Mutating an antibody Fv against odorant-binding protein 28a

The target was general odorant-binding protein 28a from Drosophila melanogaster.

Target sequence: FDEKEALAKLMESAESCMPEVGATDADLQEMVKKQPASTYAGKCLRACVMKNIGILDANGKLDTEAGHEKAKQYTGNDPAKLKIALEIGDTCAAITVPDDHCEAAEAYGTCFRGEAKKHGLL

Starting Fv, numbered sequentially along each chain: VH: QVQLVQSGAEVKKPGASVKVSCKASGYTDTDYYMHWVRQAPGQGLEWMGRIYIKKGLKKYAPRLQDRVTMTRDTSTSTVYMELSSLRSEDTAVYYCARLDFSGNFYWGQGTTVTVSS VL: DVVMTQSPLSLPVTLGQPASISCKSSQSLEDIFGYDNLNWFQQRPGQSPRRLIYEASKRDSGVPDRFSGSGSGTDFTLKISRVEAEDVGVYYCMQNLLFVFTFGQGTRLEIK

A model of the two together, with the target as the first chain:
């Protein structure tokens, strides 16, 4: 697993999504810095990226199976990090989100940030 | 081992365009970014932009975005940077640069572009 | 836009003495994996730049151990424990978060 390759793939997805949703460089910076989205276009950017990497499904719901595979990939075989990532993913997959996929993506993002704080990751 | 070989020096008049090439050898993967950086005489390093080779996605420095174009030819592993409406301030050494996934950073040898009337 | 600020811009140093260069970023350079995307480059007179340090503190291959990097977030430092004659040149910090490069202004190191 190579973090730089993962970041490059994230950037590829985000740059492809930006024109589709009307997102700006400021929206991208918020996403990468793990900050709340300040614009609707920024929320849509996150929804588009989450769909492209496969963790948000066509109905705007978190795909638990895809989330587990991403957790394995991004924790680099660290069992303690993997356990925490799986717990966060399962917790956040259970929340109620709006029908609007952009708002849903931000609701999931809020859950991820809050759960990361509980585990001392933020 | 990756090598970046750039095209030769150019002398241009104000208002012209210049197109500099950068050929990658020793590696055929297209899953990387090629960056362009320039340095005017006695000055610091200035990032001009980058291109993602696999998909051709581009991002340019805001100061140059109206004048710079980056393209690639994946069949020859070559990246191009074109700068239009040249001014004397564009006199510089132009470098291509690559950061690979193993963390290695590669510079081309540099291409001197001189803009004079 | 990220702004990278180096200090000092001119650094005269006695041979064998330590040198220290500061780099400050207008924004945090920490990525989603917790790594600081801060690099240090050396440019000797008449040469292309050479990377010394990546990820704030990791020495690049072939870089002498008298060079070290430290810091996190927005504040970073390059140190040379004992300056040698071949260390003369200009030193640049550079951020590469999100695969966009921003260079500091450069610090000219000279032997006094």
């Amino acid at each position: 697993f190579d973090e730089k390759e993962a970041l490059a793939k994230l950037m590829e997805s985000a740059e492809s999504c930006m024109p589709e949703v009307g997102a700006t460089d400021a929206d991208l910076q918020e996403m990468v810095k793990k900050q709340p989205a300040s614009t609707y276009a920024g929320k849509c950017l996150r929804a588009c990226v989450m769909k492209n990497i496969g963790i948000l499904d066509a109905n705007g719901k978190l795909d638990t199976e895809a989330g587990h595979e991403k957790a394995k990939q991004y924790t680099g075989n660290d069992p303690a990090k993997l356990k925490i990532a799986l717990e966060i993913g399962d917790t956040c997959a259970a929340i109620t989100v709006p029908d609007d996929h952009c708002e849903a993506a931000e609701a999931y993002g809020t859950c991820f940030r809050g759960e990361a704080k509980k585990h001392g990751l933020l | 081992q990756v090598q970046l070989v750039q095209s030769g020096a150019e002398v241009k008049k104000p208002g012209a365009s210049v197109k500099v090439s950068c050929k990658a050898s020793g590696y055929t993967d297209t899953d990387y970014y090629m960056h362009w950086v320039r340095q005017a005489p006695g000055q610091g390093l200035e990032w001009m932009g980058r291109i993602y080779i696999k998909k051709g996605l581009k991002k340019y420095a805001p100061r140059l975005q109206d004048r710079v174009t980056m393209t690639r030819d994946t069949s020859t592993s070559t990246v191009y940077m074109e700068l239009s409406s040249l001014r004397s301030e564009d006199t510089a050494v132009y470098y291509c640069a690559r950061l690979d996934f193993s963390g290695n950073f590669y510079w081309g040898q540099g291409t001197t572009v001189t803009v004079s009337s | 836009d990220v702004v990278m600020t180096q200090s000092p811009l001119s650094l005269p140093v006695t041979l064998g003495q330590p040198a220290s260069i500061s780099c400050k970023s207008s924004q945090s350079l920490e990525d989603i994996f917790g790594y600081d995307n801060l690099n240090w480059f050396q440019q000797r007179p008449g040469q292309s730049p050479r990377r010394l340090i990546y990820e704030a503190s990791k020495r690049d291959s072939g870089v002498p151990d008298r060079f070290s990097g430290s810091g996190s977030g927005t504040d970073f430092t390059l140190k040379i424990s004992r300056v040698e004659a071949e260390d003369v040149g200009v030193y640049y910090c550079m951020q590469n978060l999100l695969f966009v490069f921003t260079f500091g202004q450069g610090t000219r190191l000279e032997i006094k």

Every structure and outcome here came from computational prediction of the interface, not from measurement.

1. Mutating VH phenylalanine 101 to lysine was predicted to be tolerated, with no real gain. Neither the starting design nor this variant could be placed reliably on the target, so the exchange of an aromatic ring for a positive charge in CDR-H3 had no structural interpretation. The starting design remained the template, the best design so far and the basis for the next mutation.

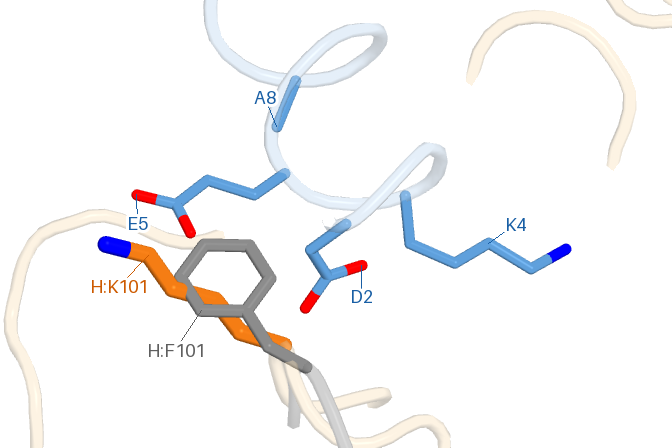
VH phenylalanine 101 (gray) to lysine (orange), with target Asp2, Lys4, Glu5 and Ala8 in blue. The close-ups each come from a single predicted structure, whose polar contacts are dashed; the description keeps to bonds found in a majority of the models.

2. The variant with VL aspartate 31 to leucine performed about as well as the template in silico. Replacing a CDR-L1 acid with a hydrophobic side chain left the binding geometry uncertain, and the mutation was not kept.

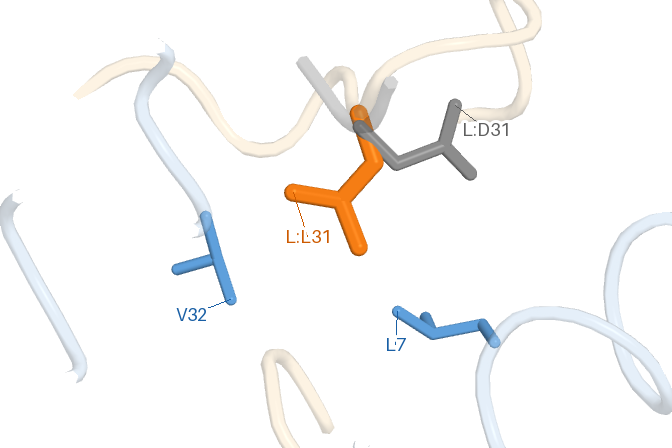
VL aspartate 31 to leucine, with target Leu7 and Val32.

3. VH lysine 59 to tyrosine, combined with VL glutamine 27 to alanine, phenylalanine 33 to histidine and leucine 98 to isoleucine, underperformed in silico. With no dependable model of either complex, contacts could not explain the decline. The template stood.

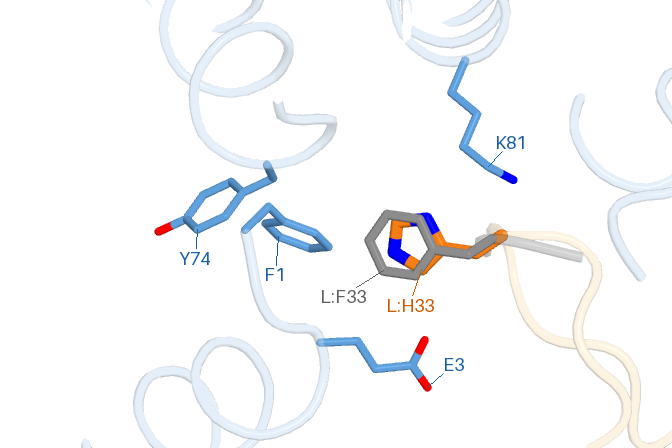
VL phenylalanine 33 to histidine, with the template overlaid on the variant's pose near target Phe1, Glu3, Tyr74 and Lys81.

4. VH phenylalanine 101 to glutamate came with VL phenylalanine 33 to lysine, leucine 98 to tyrosine and phenylalanine 99 to leucine, and the set was predicted to be damaging. Turning aromatic residues into charged ones may have removed useful nonpolar surface, but the complex was too uncertain to show this. The set was dropped.

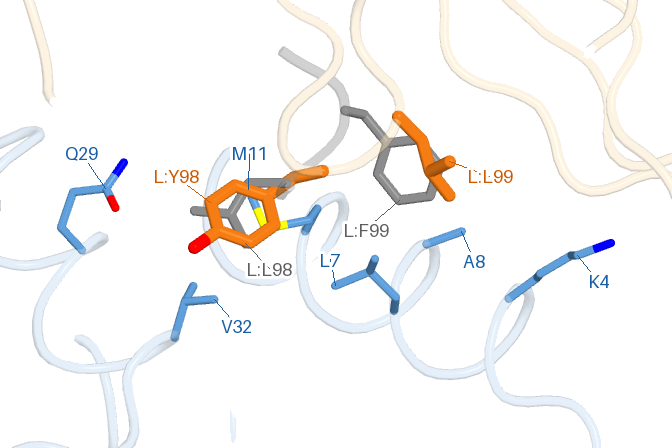
VL leucine 98 to tyrosine and phenylalanine 99 to leucine, with target Leu7, Met11, Gln29 and Val32.

5. Pairing VH glycine 103 to leucine with VL phenylalanine 99 to aspartate gave a variant that underperformed in silico and was discarded. CDR-H3 lost a flexible residue and CDR-L3 traded a ring for a charge. Either could have mattered, and there were no trustworthy contacts to decide between them.

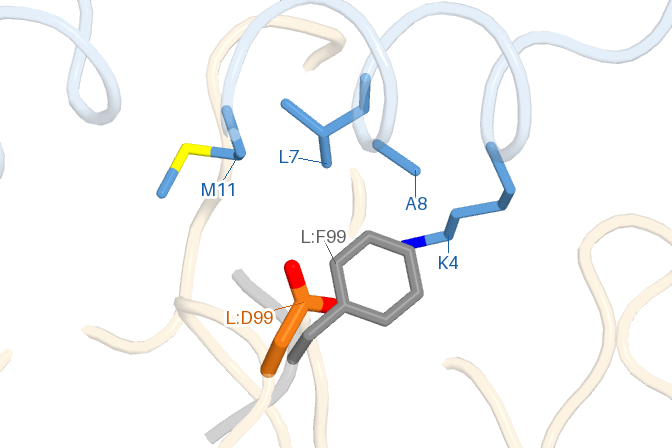
VL phenylalanine 99 to aspartate, with target Lys4, Leu7, Ala8 and Met11.

6. With VL tyrosine 35 to histidine, the Fv outperformed the template in silico. It now took a well-defined position on the target, with His35 of CDR-L1 hydrogen-bonded to target Glu3. The smaller imidazole ring may have set a donor at a better distance from the carboxylate, although the tyrosine's own contacts were unknown. This variant became the template.

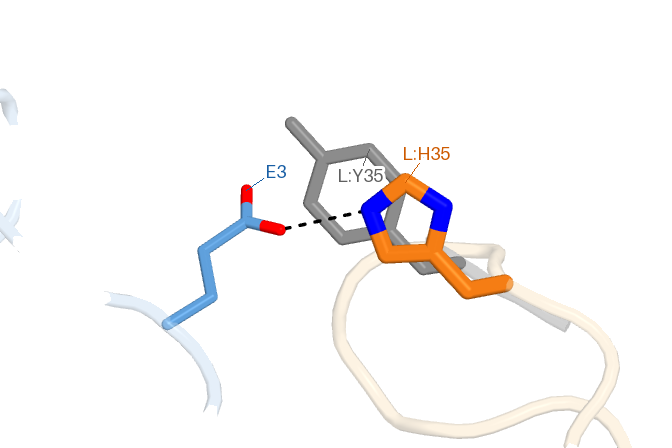
VL tyrosine 35 to histidine, with target Glu3.

7. VL phenylalanine 99 to tyrosine was predicted to be tolerated but brought no advantage. In CDR-L3, the phenylalanine had rested against target Leu7, Ala8 and Met11, whereas the tyrosine kept only Met11. Elsewhere, VH Lys54 gained a salt bridge to target Glu12 and VH Lys55 a hydrogen bond to target Ser16. Gains and losses plausibly cancelled, and the template was unchanged.

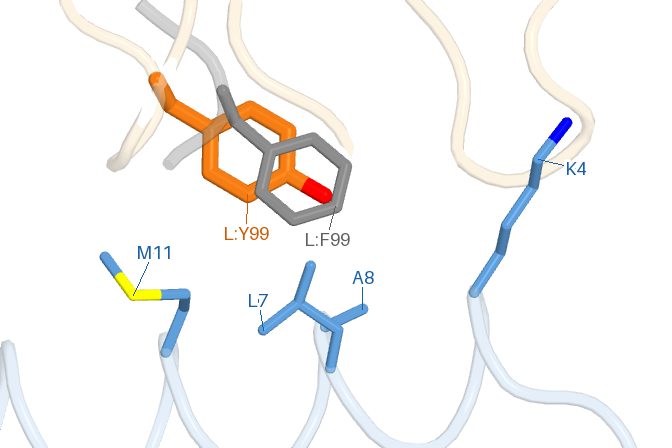
VL phenylalanine 99 to tyrosine, with target Lys4, Leu7, Ala8 and Met11.

8. Together, VH arginine 50 to serine and VL leucine 97 to tryptophan were predicted to be severely damaging. VH Arg50 had formed a salt bridge with target Glu15, while VL Leu97 had only grazed target Lys33. The variant no longer had a clear placement and was not kept. Serine could not replace the charge, and tryptophan may have been too bulky, but the two effects were not separated.

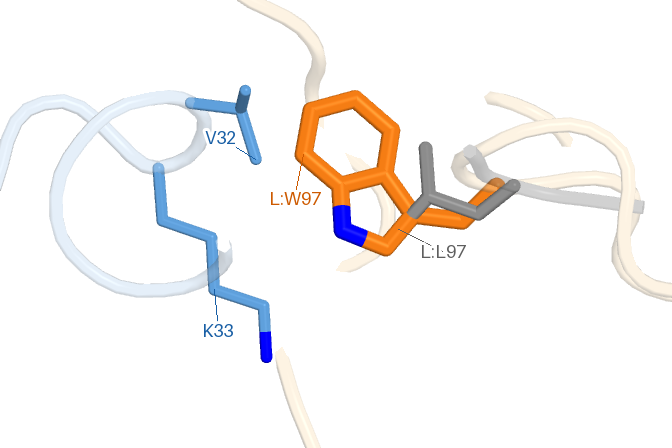
VL leucine 97 to tryptophan, with target Val32 and Lys33.

9. A variant carrying VH lysine 59 to tyrosine, phenylalanine 101 to tyrosine and serine 102 to histidine, plus VL leucine 98 to isoleucine, underperformed badly in silico. In the template, VH Lys59 paired with target Asp25, VH Phe101 lay against target Glu5 and Ala8, and VH Ser102 brushed target Asp2. VL Leu98 sat among target Met11, Gln29 and Val32. The variant could not be positioned with confidence. Losing the salt bridge to Asp25 was one possible cause, and crowding in CDR-H3 another. The template stayed.

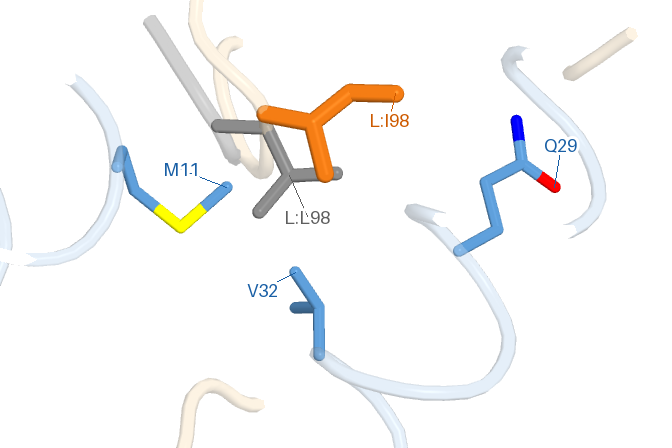
VL leucine 98 to isoleucine, with target Met11, Gln29 and Val32.

10. VH leucine 57 to phenylalanine and lysine 58 to isoleucine were predicted to be strongly advantageous as a pair. In CDR-H2, Leu57 had touched target Glu12, while Phe57 lay against target Glu15 and Ser16, a turn further along the helix. VH Tyr33 gained packing and a hydrogen bond with target Glu15, and VH Lys54 settled against target Glu12, though VH Lys55 lost its salt bridge there. The broad ring probably covered the helix better. VH position 58 made no lasting target contact in either form, but an indirect contribution could not be excluded. Both mutations entered the template.

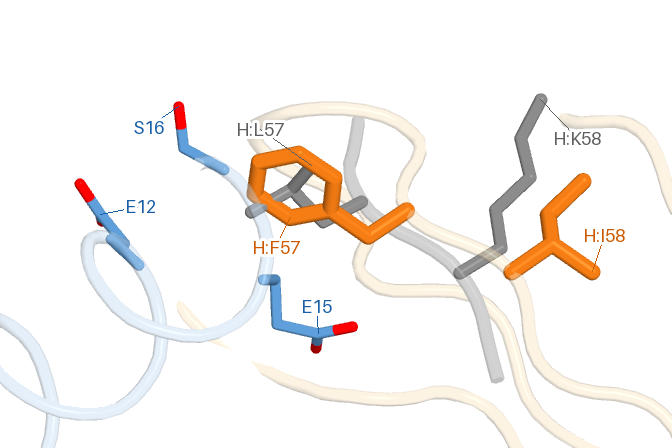
VH leucine 57 to phenylalanine and lysine 58 to isoleucine, with target Glu12, Glu15 and Ser16.

11. Mutating VH tyrosine 33 to methionine and serine 102 to glutamate made the Fv underperform by a wide margin in silico. Methionine, with no ring or hydroxyl, lost the tyrosine's packing and hydrogen bond with target Glu15. The glutamate, like the serine, only skimmed target Lys4. VH Tyr52 and Lys54 also lost packing against target Glu12, whose salt bridge passed from VH Lys54 to Lys55. This wider disturbance may have mattered more than the local loss. Neither mutation was kept.

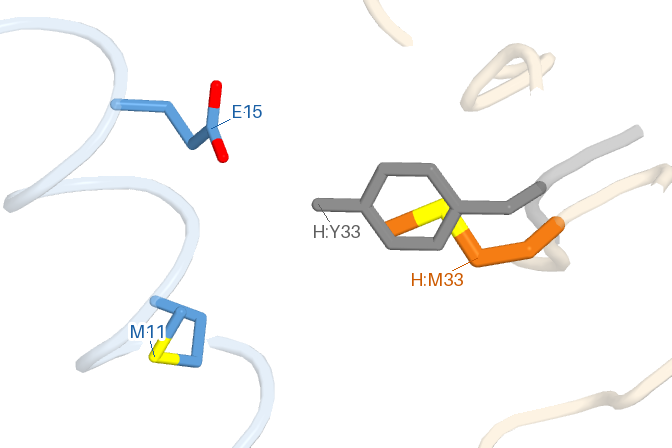
VH tyrosine 33 to methionine, with target Met11 and Glu15.

12. VH phenylalanine 101 to valine, with VL asparagine 37 to methionine, leucine 98 to valine and phenylalanine 99 to tyrosine, outperformed the template in silico. VH Val101 kept target Ala8 but gave up Leu7 and Met11. VL Val98 still met target Leu28, Gln29 and Val32, VL Tyr99 kept target Met11 but not Leu7, and VL position 37 remained without steady contact. Smaller side chains may have let the loops settle differently: VL Ile32 gained a backbone-to-backbone hydrogen bond with target Val32, VL Leu97 met that same valine, and VH Phe57 reached target Glu12. VH Tyr33 lost its hold on target Glu15, suggesting that this contact was dispensable. All four mutations were carried forward, and none could be credited alone.

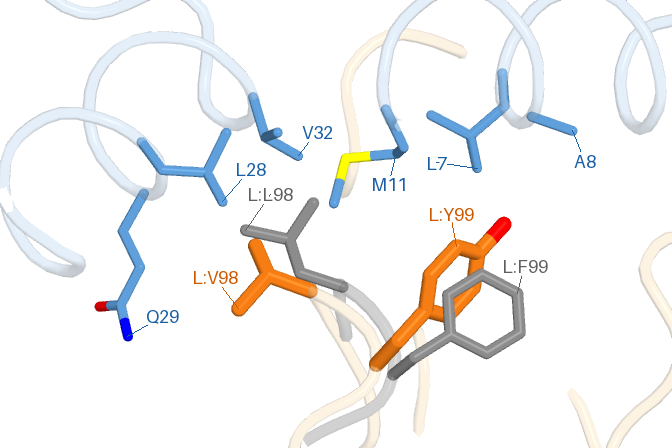
VL leucine 98 to valine and phenylalanine 99 to tyrosine, with target Leu7, Met11, Leu28, Gln29 and Val32.

13. The combination of VH leucine 99 to glutamine with VL aspartate 31 to leucine, isoleucine 32 to methionine and asparagine 96 to aspartate was predicted to be damaging. VL Leu31 pressed against target Leu7 and Val32, which the aspartate had hardly reached. VL Met32 retained contact with target Leu10 and Lys34 but lost the backbone hydrogen bond to target Val32, a possible cause of the decline. VH position 99 and VL position 96 had no persistent target contacts before or after, though they could have affected loop shape. The template was retained.

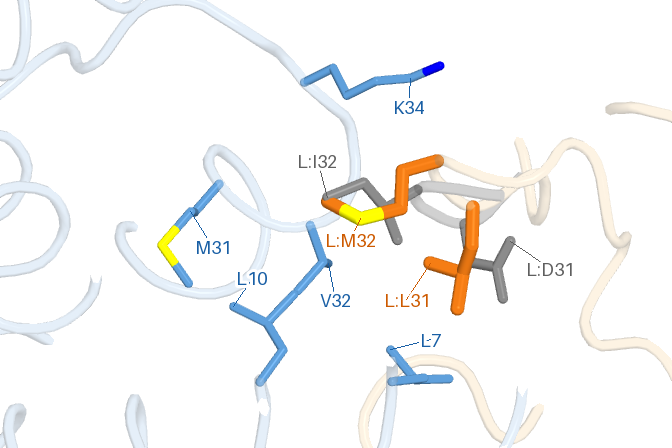
VL isoleucine 32 to methionine and aspartate 31 to leucine, with target Leu7, Leu10, Val32 and Lys34.

14. With VH tyrosine 52 to asparagine and serine 102 to phenylalanine, the variant greatly underperformed in silico. VH Tyr52 had both packed against and hydrogen-bonded to target Glu12, and the shorter asparagine did neither. VH Lys54 and Phe57 lost that glutamate too. A new backbone hydrogen bond between VH Phe102 and target Lys4, and the return of VH Tyr33 to target Glu15, did not compensate. As in variant 11, the losses pointed to the CDR-H2 grip on Glu12, although both variants also altered VH Ser102. The pair was discarded.

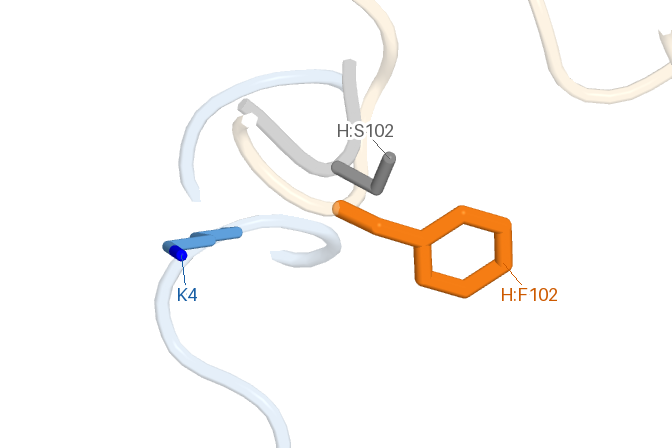
VH serine 102 to phenylalanine, with target Lys4.

15. VL aspartate 31 to leucine, isoleucine 32 to methionine, valine 98 to asparagine and valine 100 to isoleucine were jointly predicted to be highly damaging. No reliable binding geometry remained, and the template stood. The first two mutations had appeared in variant 13 without that collapse, and VL Val100 had no stable target contact. Suspicion therefore fell on VL Asn98, a polar amide where valine had fitted against target Leu28, Gln29 and Val32, but it was not tested alone.

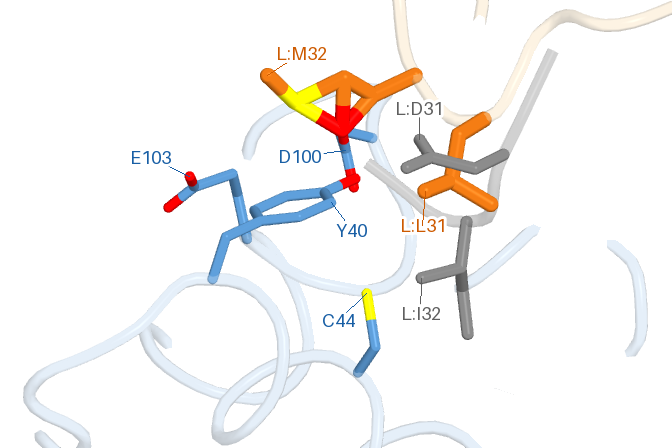
VL isoleucine 32 to methionine and aspartate 31 to leucine, with the template overlaid on the variant's pose near target Tyr40, Cys44, Asp100 and Glu103.

16. VL glutamate 30 to valine and aspartate 31 to isoleucine slightly outperformed the template in silico. VL position 30 only grazed target Lys33 in either form. VL Ile31 packed against target Leu7 and Val32, nonpolar neighbours that probably suited it better than they had the aspartate. Leucine there had brought no gain in variant 2, so any benefit may have depended on an established interface. VL Ser28 gained a backbone hydrogen bond with target Lys33. Losses perhaps limited the improvement: the VL Ile32 hydrogen bond to target Lys34, VL Phe33 packing against target Leu7, and the VL Glu55 salt bridge to target Lys4. Both mutations were kept.

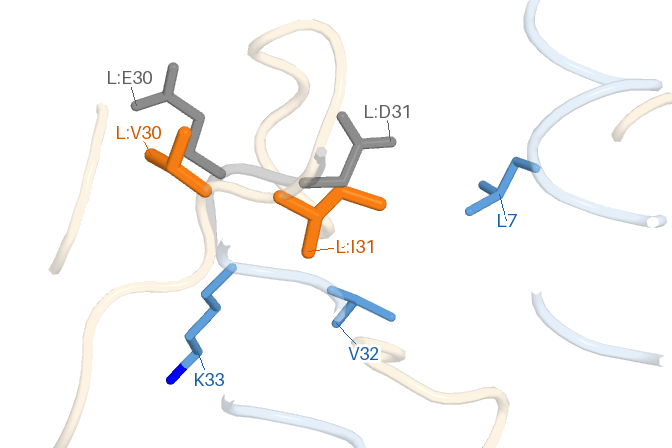
VL aspartate 31 to isoleucine and glutamate 30 to valine, with target Leu7, Val32 and Lys33.

Variant 16 was the best design overall. It far outperformed the starting Fv in silico and had a confidently predicted interface. It carried VH Phe57, Ile58 and Val101, and VL Val30, Ile31, His35, Met37, Val98 and Tyr99.

Final Fv: VH: QVQLVQSGAEVKKPGASVKVSCKASGYTDTDYYMHWVRQAPGQGLEWMGRIYIKKGFIKYAPRLQDRVTMTRDTSTSTVYMELSSLRSEDTAVYYCARLDVSGNFYWGQGTTVTVSS VL: DVVMTQSPLSLPVTLGQPASISCKSSQSLVIIFGHDMLNWFQQRPGQSPRRLIYEASKRDSGVPDRFSGSGSGTDFTLKISRVEAEDVGVYYCMQNLVYVFTFGQGTRLEIK

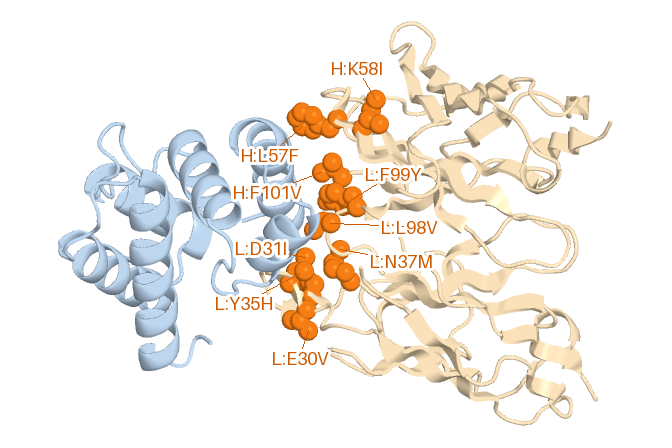
The final complex, with the target in pale blue, the Fv in pale orange and side chains that differ from the start as orange spheres.

On the VH side, the predictions favored positive charges facing the target's acids: Arg50, Lys54 and Lys59 paired with target Glu15, Glu12 and Asp25, respectively. Aromatic rings accompanied them, with VH Tyr52 on target Glu12 and VH Phe57 across target Glu12, Glu15 and Ser16. Small residues sufficed in CDR-H3, where Val101 met target Ala8 and Ser102 made a backbone hydrogen bond with target Lys4.

On the VL side, they favored branched hydrophobic residues at positions 31, 32, 97 and 98, against the surface formed by target Leu7, Met11, Leu28, Gln29 and Val32. They also favored rings at VL 99, on target Met11, and VL 33, on target Phe1, Glu3 and Ala6. VL His35, hydrogen-bonded to target Glu3, was the only improvement traced to a single mutation.

The predictions disfavored variants that removed VH Arg50 or Lys59, loosened the contacts around target Glu12, or enlarged VH Ser102 or VL Leu97. The same held for methionine at VL 32, asparagine at VL 98 and aspartate at VL 99. These cautions all came from combined mutations, so each remained an inference.